Editing a minibinder against CopC

The target was CopC, a copper resistance protein from Alphaproteobacteria. The site lay mostly on its strands and partly on a loop, and mixed nonpolar side chains with charged ones.

Target sequence: MNGLTSMNRLAFARYLTIALLTGVTTLYLAAAAMAHSPLSKSMPADGETVSSTPAELQLQFRGEAKLVKLSLSQDGTDIPLGDSHLMQIATQHVVALPALSAGSFEVRWRALSADGHVIKGNFDFTVGE

The starting binder had 86 residues and met the site with two helices: DEEEDEDSGSHHPSPEARRLRRAEKILQALMDYLIDKLEEIDEAEKSGELDEEERRELRRKRRAYLRLYEELFEELERVRRKERQQ

Modelled complex:
């Protein structure tokens, strides 16, 4: 074993330890940012590929909120949704969908919390063949 | 947005139905405006450049806009209920 001297191994180990700690810290900060998302989950989940066409969207918020805007698009083309979902204060919102074709979809949403703060976001999903 | 008149249909929207639809659009536009203003207040509070008096003023504005939004929401529900009766 002649690739490294004992001094070079110690320096390498320290550098690797620093790099690892830096990487873990970066991942922790990214995870913490994601954990603070106002939308706790959705169905379909963000980034999910589903094998059958969903009949509805489900949006779960961390607290009670009124869904004030919801749009669905496929390849930049808006798909009309009804507006009956927009008047409820709840933690979970269920929105009926029209028949969707296979492809990639983006959901954009805005909600108003009970204390008057506006929360917003988006998620994507894909409908397979 | 203008309403579409269709003679080929079996039914014309009544003048009351047209007024309700216009009222709905106006209420929705006002509510959208208030959501934008509430969002602006949220962004202003994040700036970190406000003194305590300015923060208090933004909180008063938020309460006022939220109250107005809630009043418009109730009126929109009334209008939509009447539209379903048409």
């Amino acid at each position: 074993m002649n690739g490294l001297t004992s001094m070079n191994r110690l320096a390498f180990a320290r550098y690797l330890t620093i790099a690892l700690l830096t990487g873990v810290t970066t991942l922790y900060l990214a995870a913490a940012a994601m954990a603070h998302s106002p939308l706790s989950k959705s169905m379909p989940a963000d980034g999910e590929t589903v094998s059958s066409t969903p009949a509805e969207l489900q949006l779960q918020f961390r607290g009670e909120a009124k869904l004030v805007k919801l749009s669905l698009s496929q390849d930049g083309t808006d798909i009309p949704l009804g507006d009956s979902h927009l008047m409820q204060i709840a933690t979970q919102h269920v929105v009926a969908l029209p028949a969707l074709s296979a492809g990639s979809f983006e959901v954009r949403w805005r909600a108003l919390s009970a204390d008057g703060h506006v929360i917003k976001g988006n998620f994507d999903f894909t409908v397979g063949e | 947005d203008e309403e579409e008149d269709e003679d080929s249909g079996s039914h014309h929207p009544s003048p009351e139905a047209r007024r309700l639809r216009r009222a709905e659009k106006i209420l929705q536009a006002l509510m959208d405006y208030l959501i934008d203003k509430l969002e602006e207040i949220d962004e202003a509070e994040k700036s970190g450049e406000l003194d305590e008096e300015e923060r208090r003023e933004l909180r008063r504005k938020r309460r006022a806009y939220l109250r107005l939004y809630e009043e418009l929401f109730e009126e929109l529900e009334r209008v939509r209920r009447k539209e379903r009766q048409q």

All structures and binding effects here were computed, and however plausible, none was measured. In each round a script edited the working design, meaning the best binder so far.

Round 1 tried Asp1→Asn in the binder's opening loop, where the aspartate had no lasting contact with CopC. Predicted affinity stayed about the same, and the edit was not kept. The asparagine was equally uninvolved, so charge here probably mattered little.

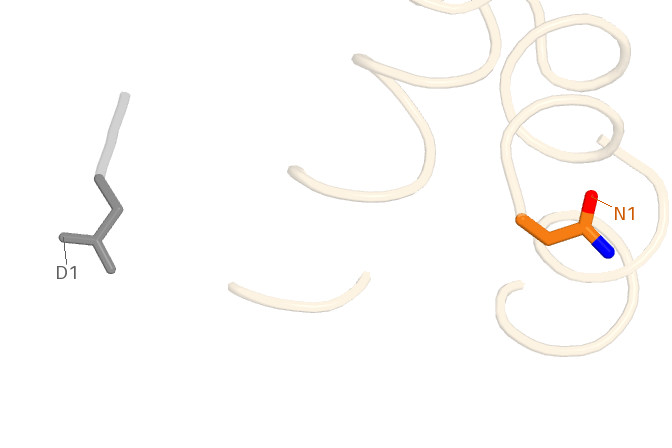
Asp1→Asn with the old binder overlaid on the new pose, the old side chain gray and the new orange, and no target residue (blue in other close-ups) near enough to draw. Only one of the repeated predictions is pictured each time, with dashes for its possible hydrogen bonds; the text counts only contacts that most of the models share.

Round 2 paired Asp36→Trp with Asp42→Asn on the first helix. Asp36 had formed a salt bridge with target Arg110, while Asp42 lay against target His117 and hydrogen-bonded to it and to the Val118 backbone. The computed verdict on binding was much worse. Trp36 found no stable partner, and Asn42 retained only the backbone bond. Both losses may have contributed.

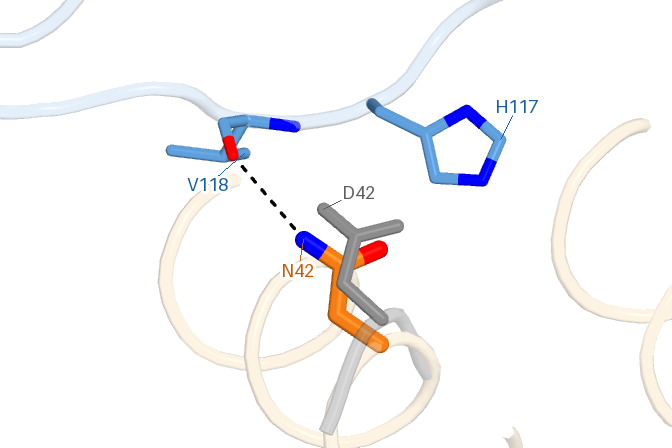
Asp42→Asn with target His117 and Val118.

Round 3 combined Asp42→Asn with Asp32→Glu, also on the first helix, where Asp32 had been salt-bridged to target Lys69. With these edits included, the binder was expected to underperform the working design. Glu32 only grazed Lys69 despite keeping its charge, and Asn42 again lost target His117. The longer acid may have fitted poorly, but neither edit was tested alone.

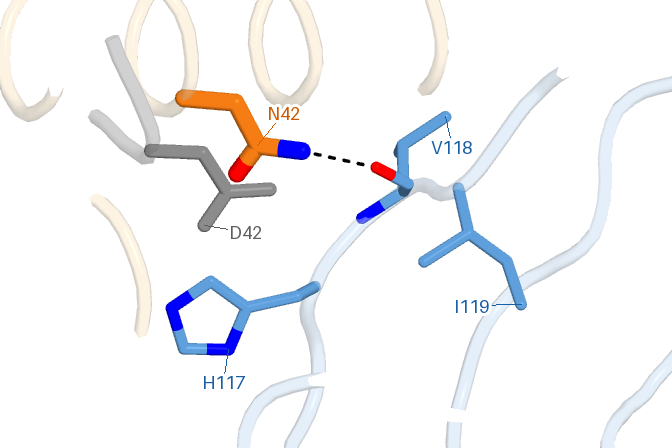
Asp42→Asn with target His117, Val118 and Ile119.

Round 4 joined Asp42→Asn to Tyr69→Val on the second helix, where the tyrosine had rested on target Lys66 and Leu112. Set against the working design, the variant was inferior in modelled binding. The small valine scarcely reached target Met87 and Leu112. Asn42 still touched target His117 but, as in both earlier pairings, lacked the hydrogen bond to it, suggesting that a carboxylate suited this histidine better than an amide.

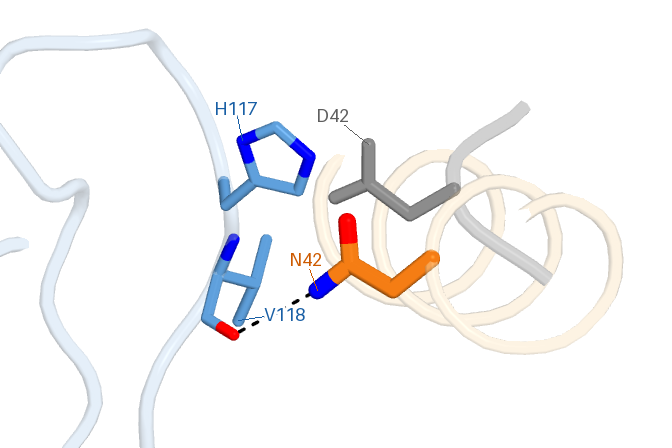
Asp42→Asn beside target His117 and Val118.

Round 5 made Arg62→Tyr on the second helix, where the arginine had lain against target Gly116. Predicted affinity fell sharply. The variant could not be placed reliably on CopC, leaving no contacts to interpret. A rigid ring may have fitted less easily than the flexible arginine.

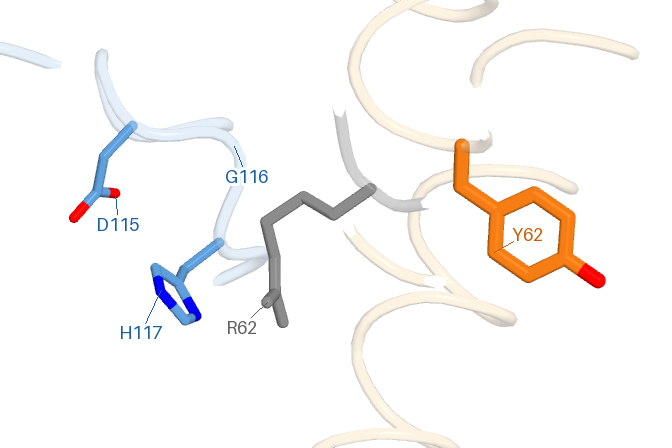
Arg62→Tyr overlaid on the earlier design's pose, with target Asp115, Gly116 and His117.

Round 6 tried Leu38→Pro on the first helix and Phe73→Met on the second. Leu38 had brushed target Leu112, Gly116 and Val118, and Phe73 had leaned on target Lys66 and Met87. The binding prediction worsened greatly, and no dependable arrangement emerged. Proline lacks the backbone hydrogen that a helix needs, making it a suspect, though its effect was not isolated.

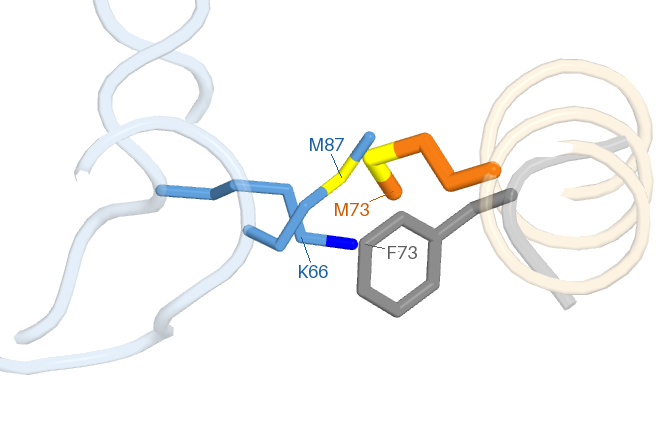
Phe73→Met overlaid on the earlier design's pose, with target Lys66 and Met87.

Round 7 replaced the same ring beside target Lys66 and Met87, through Phe73→Asp. With this edit, the binder was predicted to outbind the working design, and it was carried forward. Asp73 formed a salt bridge with Lys66, and binder Arg62 settled against target His117. Pairing with the lysine's charge was probably worth more than covering it with a nonpolar ring.

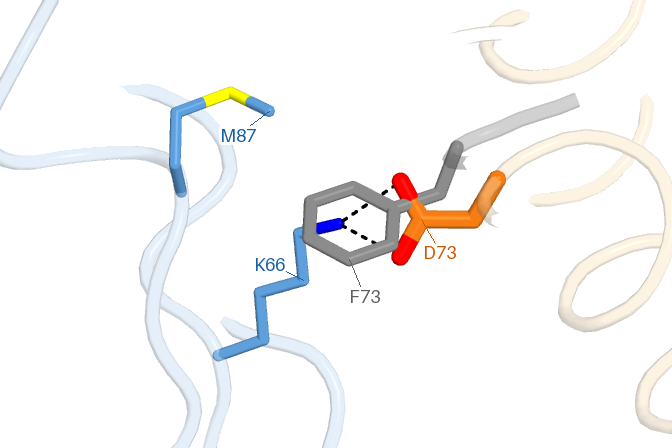
Phe73→Asp with target Lys66 and Met87.

Round 8 combined Asp32→Ser and Tyr69→Leu. By then Asp32 had no persistent partner, and Tyr69 rested only on target Leu112. Compared with the working design, the variant had superior predicted binding, and both edits were kept. Ser32 lightly touched target Met87, and Leu69 just reached Leu112. Elsewhere, binder Lys25 gained a salt bridge to target Asp83, and binder Gln28 hydrogen-bonded to that residue's backbone, while binder Ile35 and Arg62 lost some packing. The benefit may have been indirect, through better engagement of the target loop.

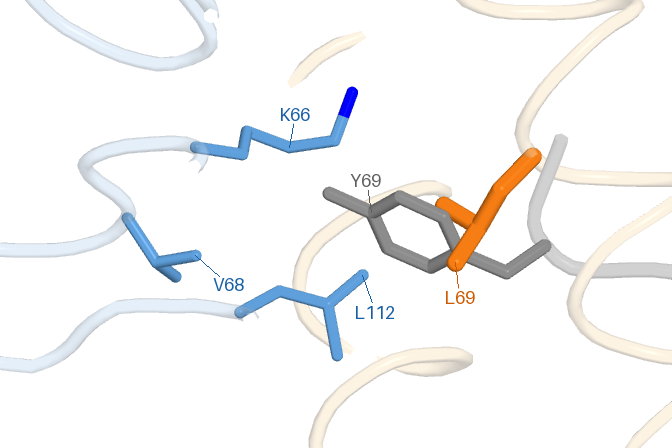
Tyr69→Leu with target Lys66, Val68 and Leu112.

Round 9 made Ser32→Met, replacing the serine at the edge of target Met87. Predicted affinity was essentially unchanged, so serine stayed. Met32 packed against target Val68, while binder Ile35 traded target Met87 for Leu112. The position seemed to tolerate nonpolar bulk without profiting from it.

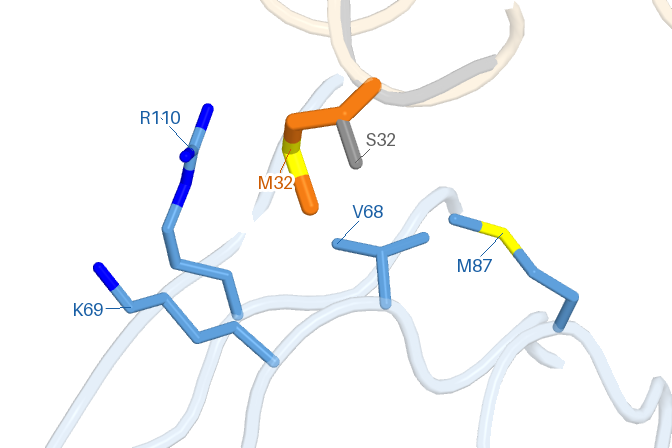
Ser32→Met with target Val68, Lys69, Met87 and Arg110.

Round 10 returned that serine to the starting residue with Ser32→Asp. The computed verdict was far poorer binding. Asp32 hardly reached target Lys69, binder Ile35 lost target Met87, and binder Gln28 exchanged its backbone bond and packing at target Asp83 for a side-chain bond. A negative charge apparently suited this partly nonpolar spot badly, suggesting that its removal had mattered in round 8.

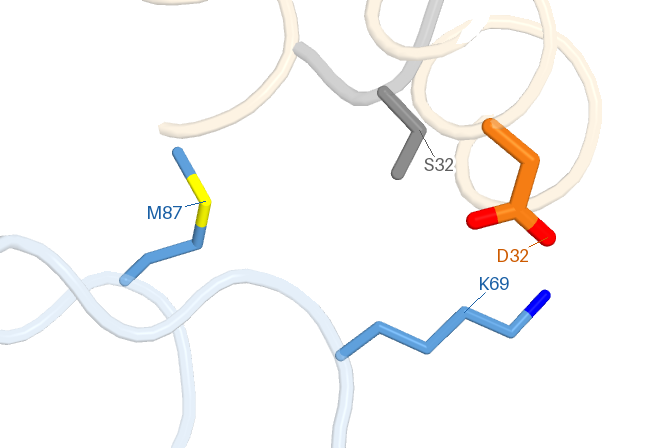
Ser32→Asp with target Lys69 and Met87.

Round 11 tried Ile35→Leu on the first helix, where the isoleucine sat against target Val68 and Met87. Carrying this edit, the binder was expected to fall far short of the working design. Its placement became uncertain. Since the two side chains match in size and differ in branching, shape was the likely issue.

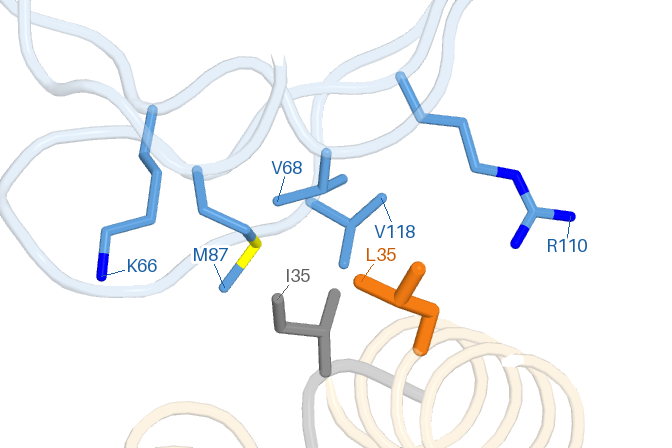
Ile35→Leu with target Lys66, Val68, Met87, Arg110 and Val118.

Round 12 paired Asp36→Ser with Leu66→Phe. Asp36 had bridged to target Arg110, and Leu66, on the second helix, had covered target Gly116. Beside the working design, the variant's modelled binding was greatly inferior, with no trustworthy bound structure. Either the missing charge or crowding by the ring could have been responsible.

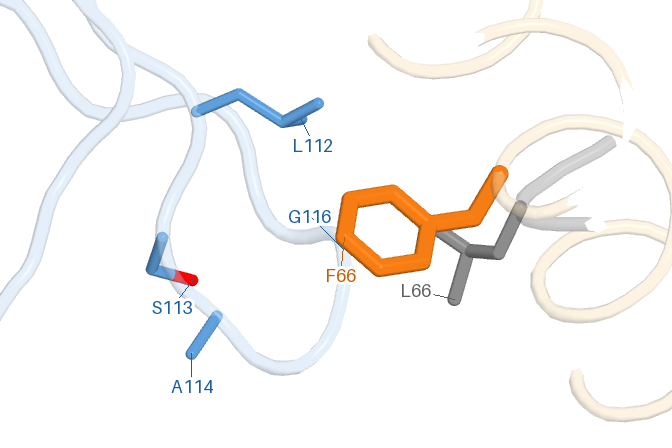
Leu66→Phe with target Leu112, Ser113, Ala114 and Gly116.

Round 13 combined Gln28→Glu and Ile35→Leu, changing first-helix residues that had met target Asp83 and the Val68 and Met87 patch, respectively. Predicted affinity dropped steeply, and the binding geometry was unresolved. Leu35 alone had already done likewise, so this said little about Glu28.

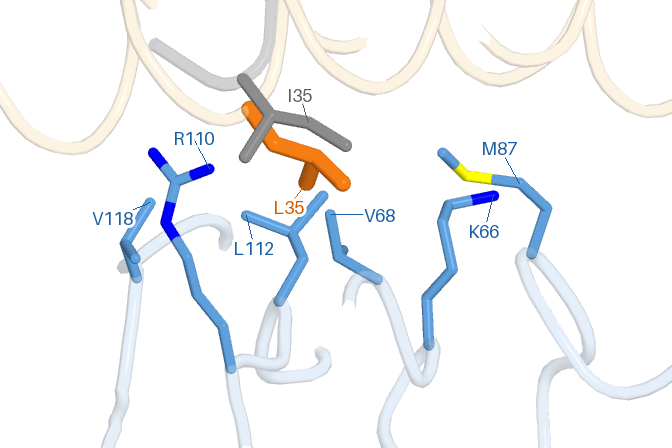
Ile35→Leu overlaid on the earlier design's pose, with target residues including Val68, Met87, Leu112 and Val118.

Round 14 made Gln28→Glu alone, altering the amide that bonded to the backbone of target Asp83. The predicted verdict on binding was much worse. Glu28 sat close to the like charge of Asp83, binder Arg80 lost its own bond to that backbone, and binder Ile35 and Leu38 left target Met87 and Leu112. Repulsion and the loss of a hydrogen-bond donor were the likely causes.

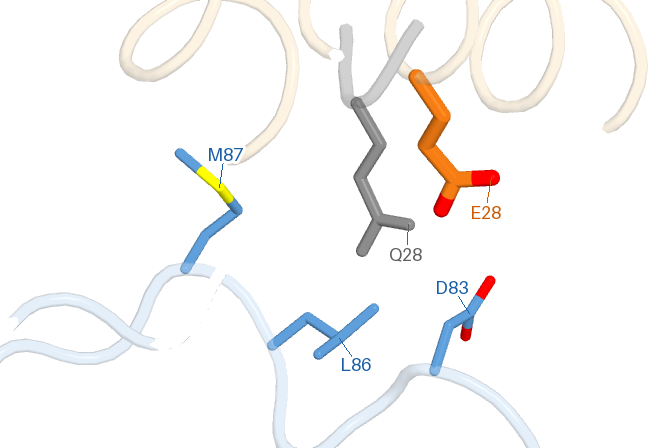
Gln28→Glu with target Asp83, Leu86 and Met87.

Round 15 tried Leu38→Ala and Glu39→Tyr on the first helix. Leu38 had packed against target Leu112, while Glu39 lay on target Val118 and bridged to Arg110 and Lys120. With both edits, the binder was predicted to trail the working design by a wide margin. No reliable complex was obtained. Reduced nonpolar contact and lost charge pairing were both plausible reasons.

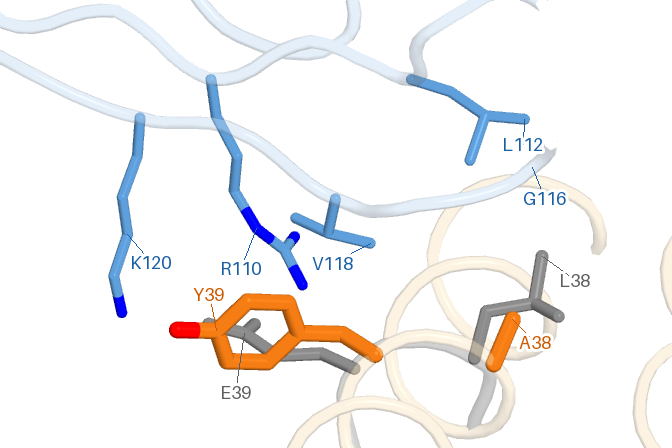
Leu38→Ala and Glu39→Tyr overlaid on the earlier design's pose, with target Arg110, Leu112, Gly116, Val118 and Lys120.

Round 16 paired Ser32→Val with Asp42→Tyr. The serine had skimmed target Met87, and the aspartate had bonded to target His117 and the Val118 backbone. Against the working design, computed binding was inferior. Val32 made only glancing contacts, Tyr42 leaned on His117 without either hydrogen bond, and binder Lys25 lost its salt bridge. The missing polar contacts probably contributed, though the edits could not be separated.

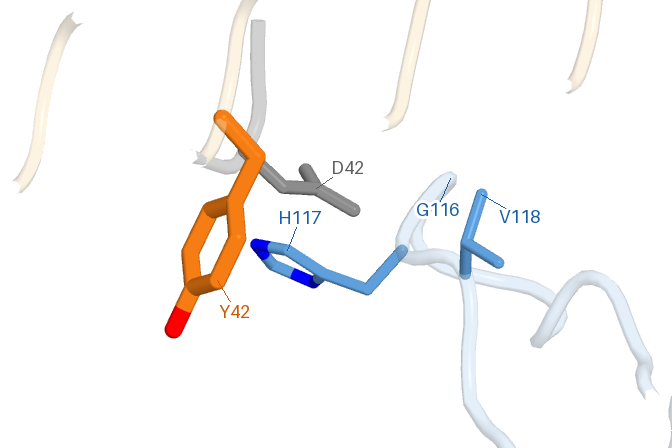
Asp42→Tyr with target Gly116, His117 and Val118.

Round 17 made Glu49→Met in a binder loop, at a position with no sustained target contact. Predicted affinity held roughly level, and the edit was left out. Methionine also found no partner, as expected away from the interface.

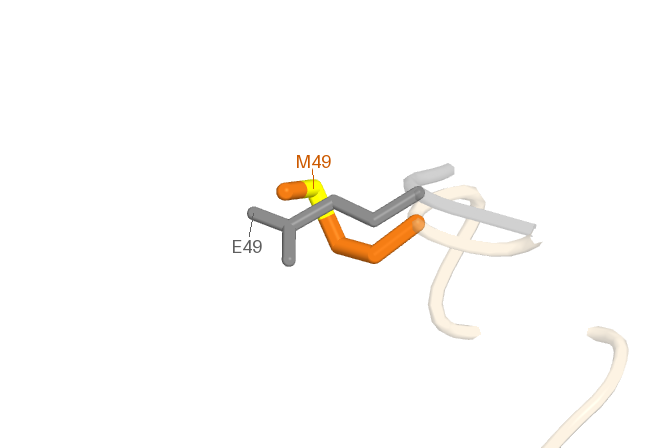
Glu49→Met, with no target residue near enough to draw.

Round 18 tried Asp42→Leu at the contact with target His117 and Val118. The modelled verdict was far weaker binding, and the binder's position was left in doubt. Leucine's side chain cannot hydrogen-bond, which supported the inference that this position depended on the aspartate's polar contacts.

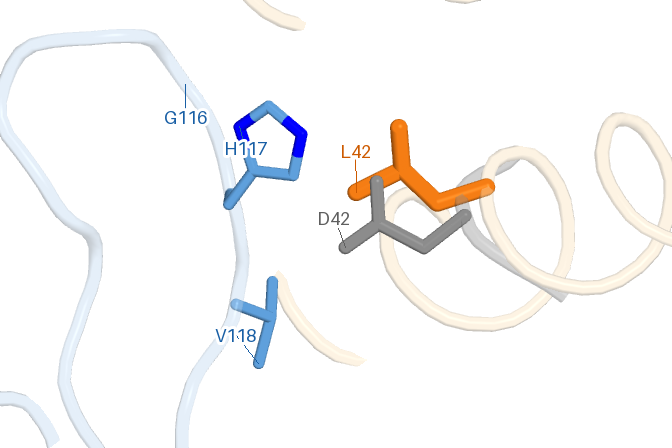
Asp42→Leu with target Gly116, His117 and Val118.

The best design overall came from round 8 and carried Asp32→Ser, Tyr69→Leu and Phe73→Asp. It was predicted to bind far better than the start, with a confidently modelled interface.

Final sequence: DEEEDEDSGSHHPSPEARRLRRAEKILQALMSYLIDKLEEIDEAEKSGELDEEERRELRRKRRAYLRLLEELDEELERVRRKERQQ

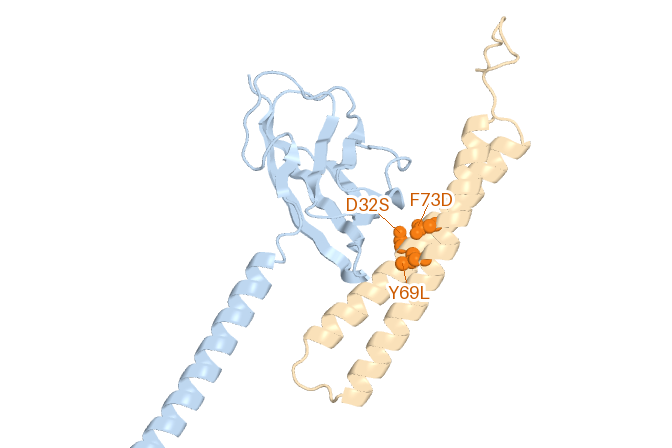
The final complex, with CopC pale blue, the binder pale orange and the side chains that differ from the start as orange spheres.

The predictions favored acids facing the target's basic residues, with binder Asp36 at Arg110, Glu39 at Arg110 and Lys120, and Asp73 at Lys66. They also favored Asp42 at target His117 and the Val118 backbone, since every variant replacing it fared worse. The target loop around Asp83 called for positive charges and hydrogen-bond donors, supplied by binder Arg21, Lys25, Gln28 and Arg80.

Between these polar regions, binder Met31, Ile35, Leu38 and Leu76 covered the patch formed by target Val68, Met87 and Leu112, with isoleucine strongly preferred to leucine at position 35. Binder Arg62 and Leu66 met target Gly116, and variants with a ring at either position did poorly, although only Arg62 was edited alone. Binder position 32 did best uncharged, as serine or methionine. The predictions argued against acids at binder positions 28 and 32 and, less directly, against proline in the first helix or removing the acids that faced target Arg110.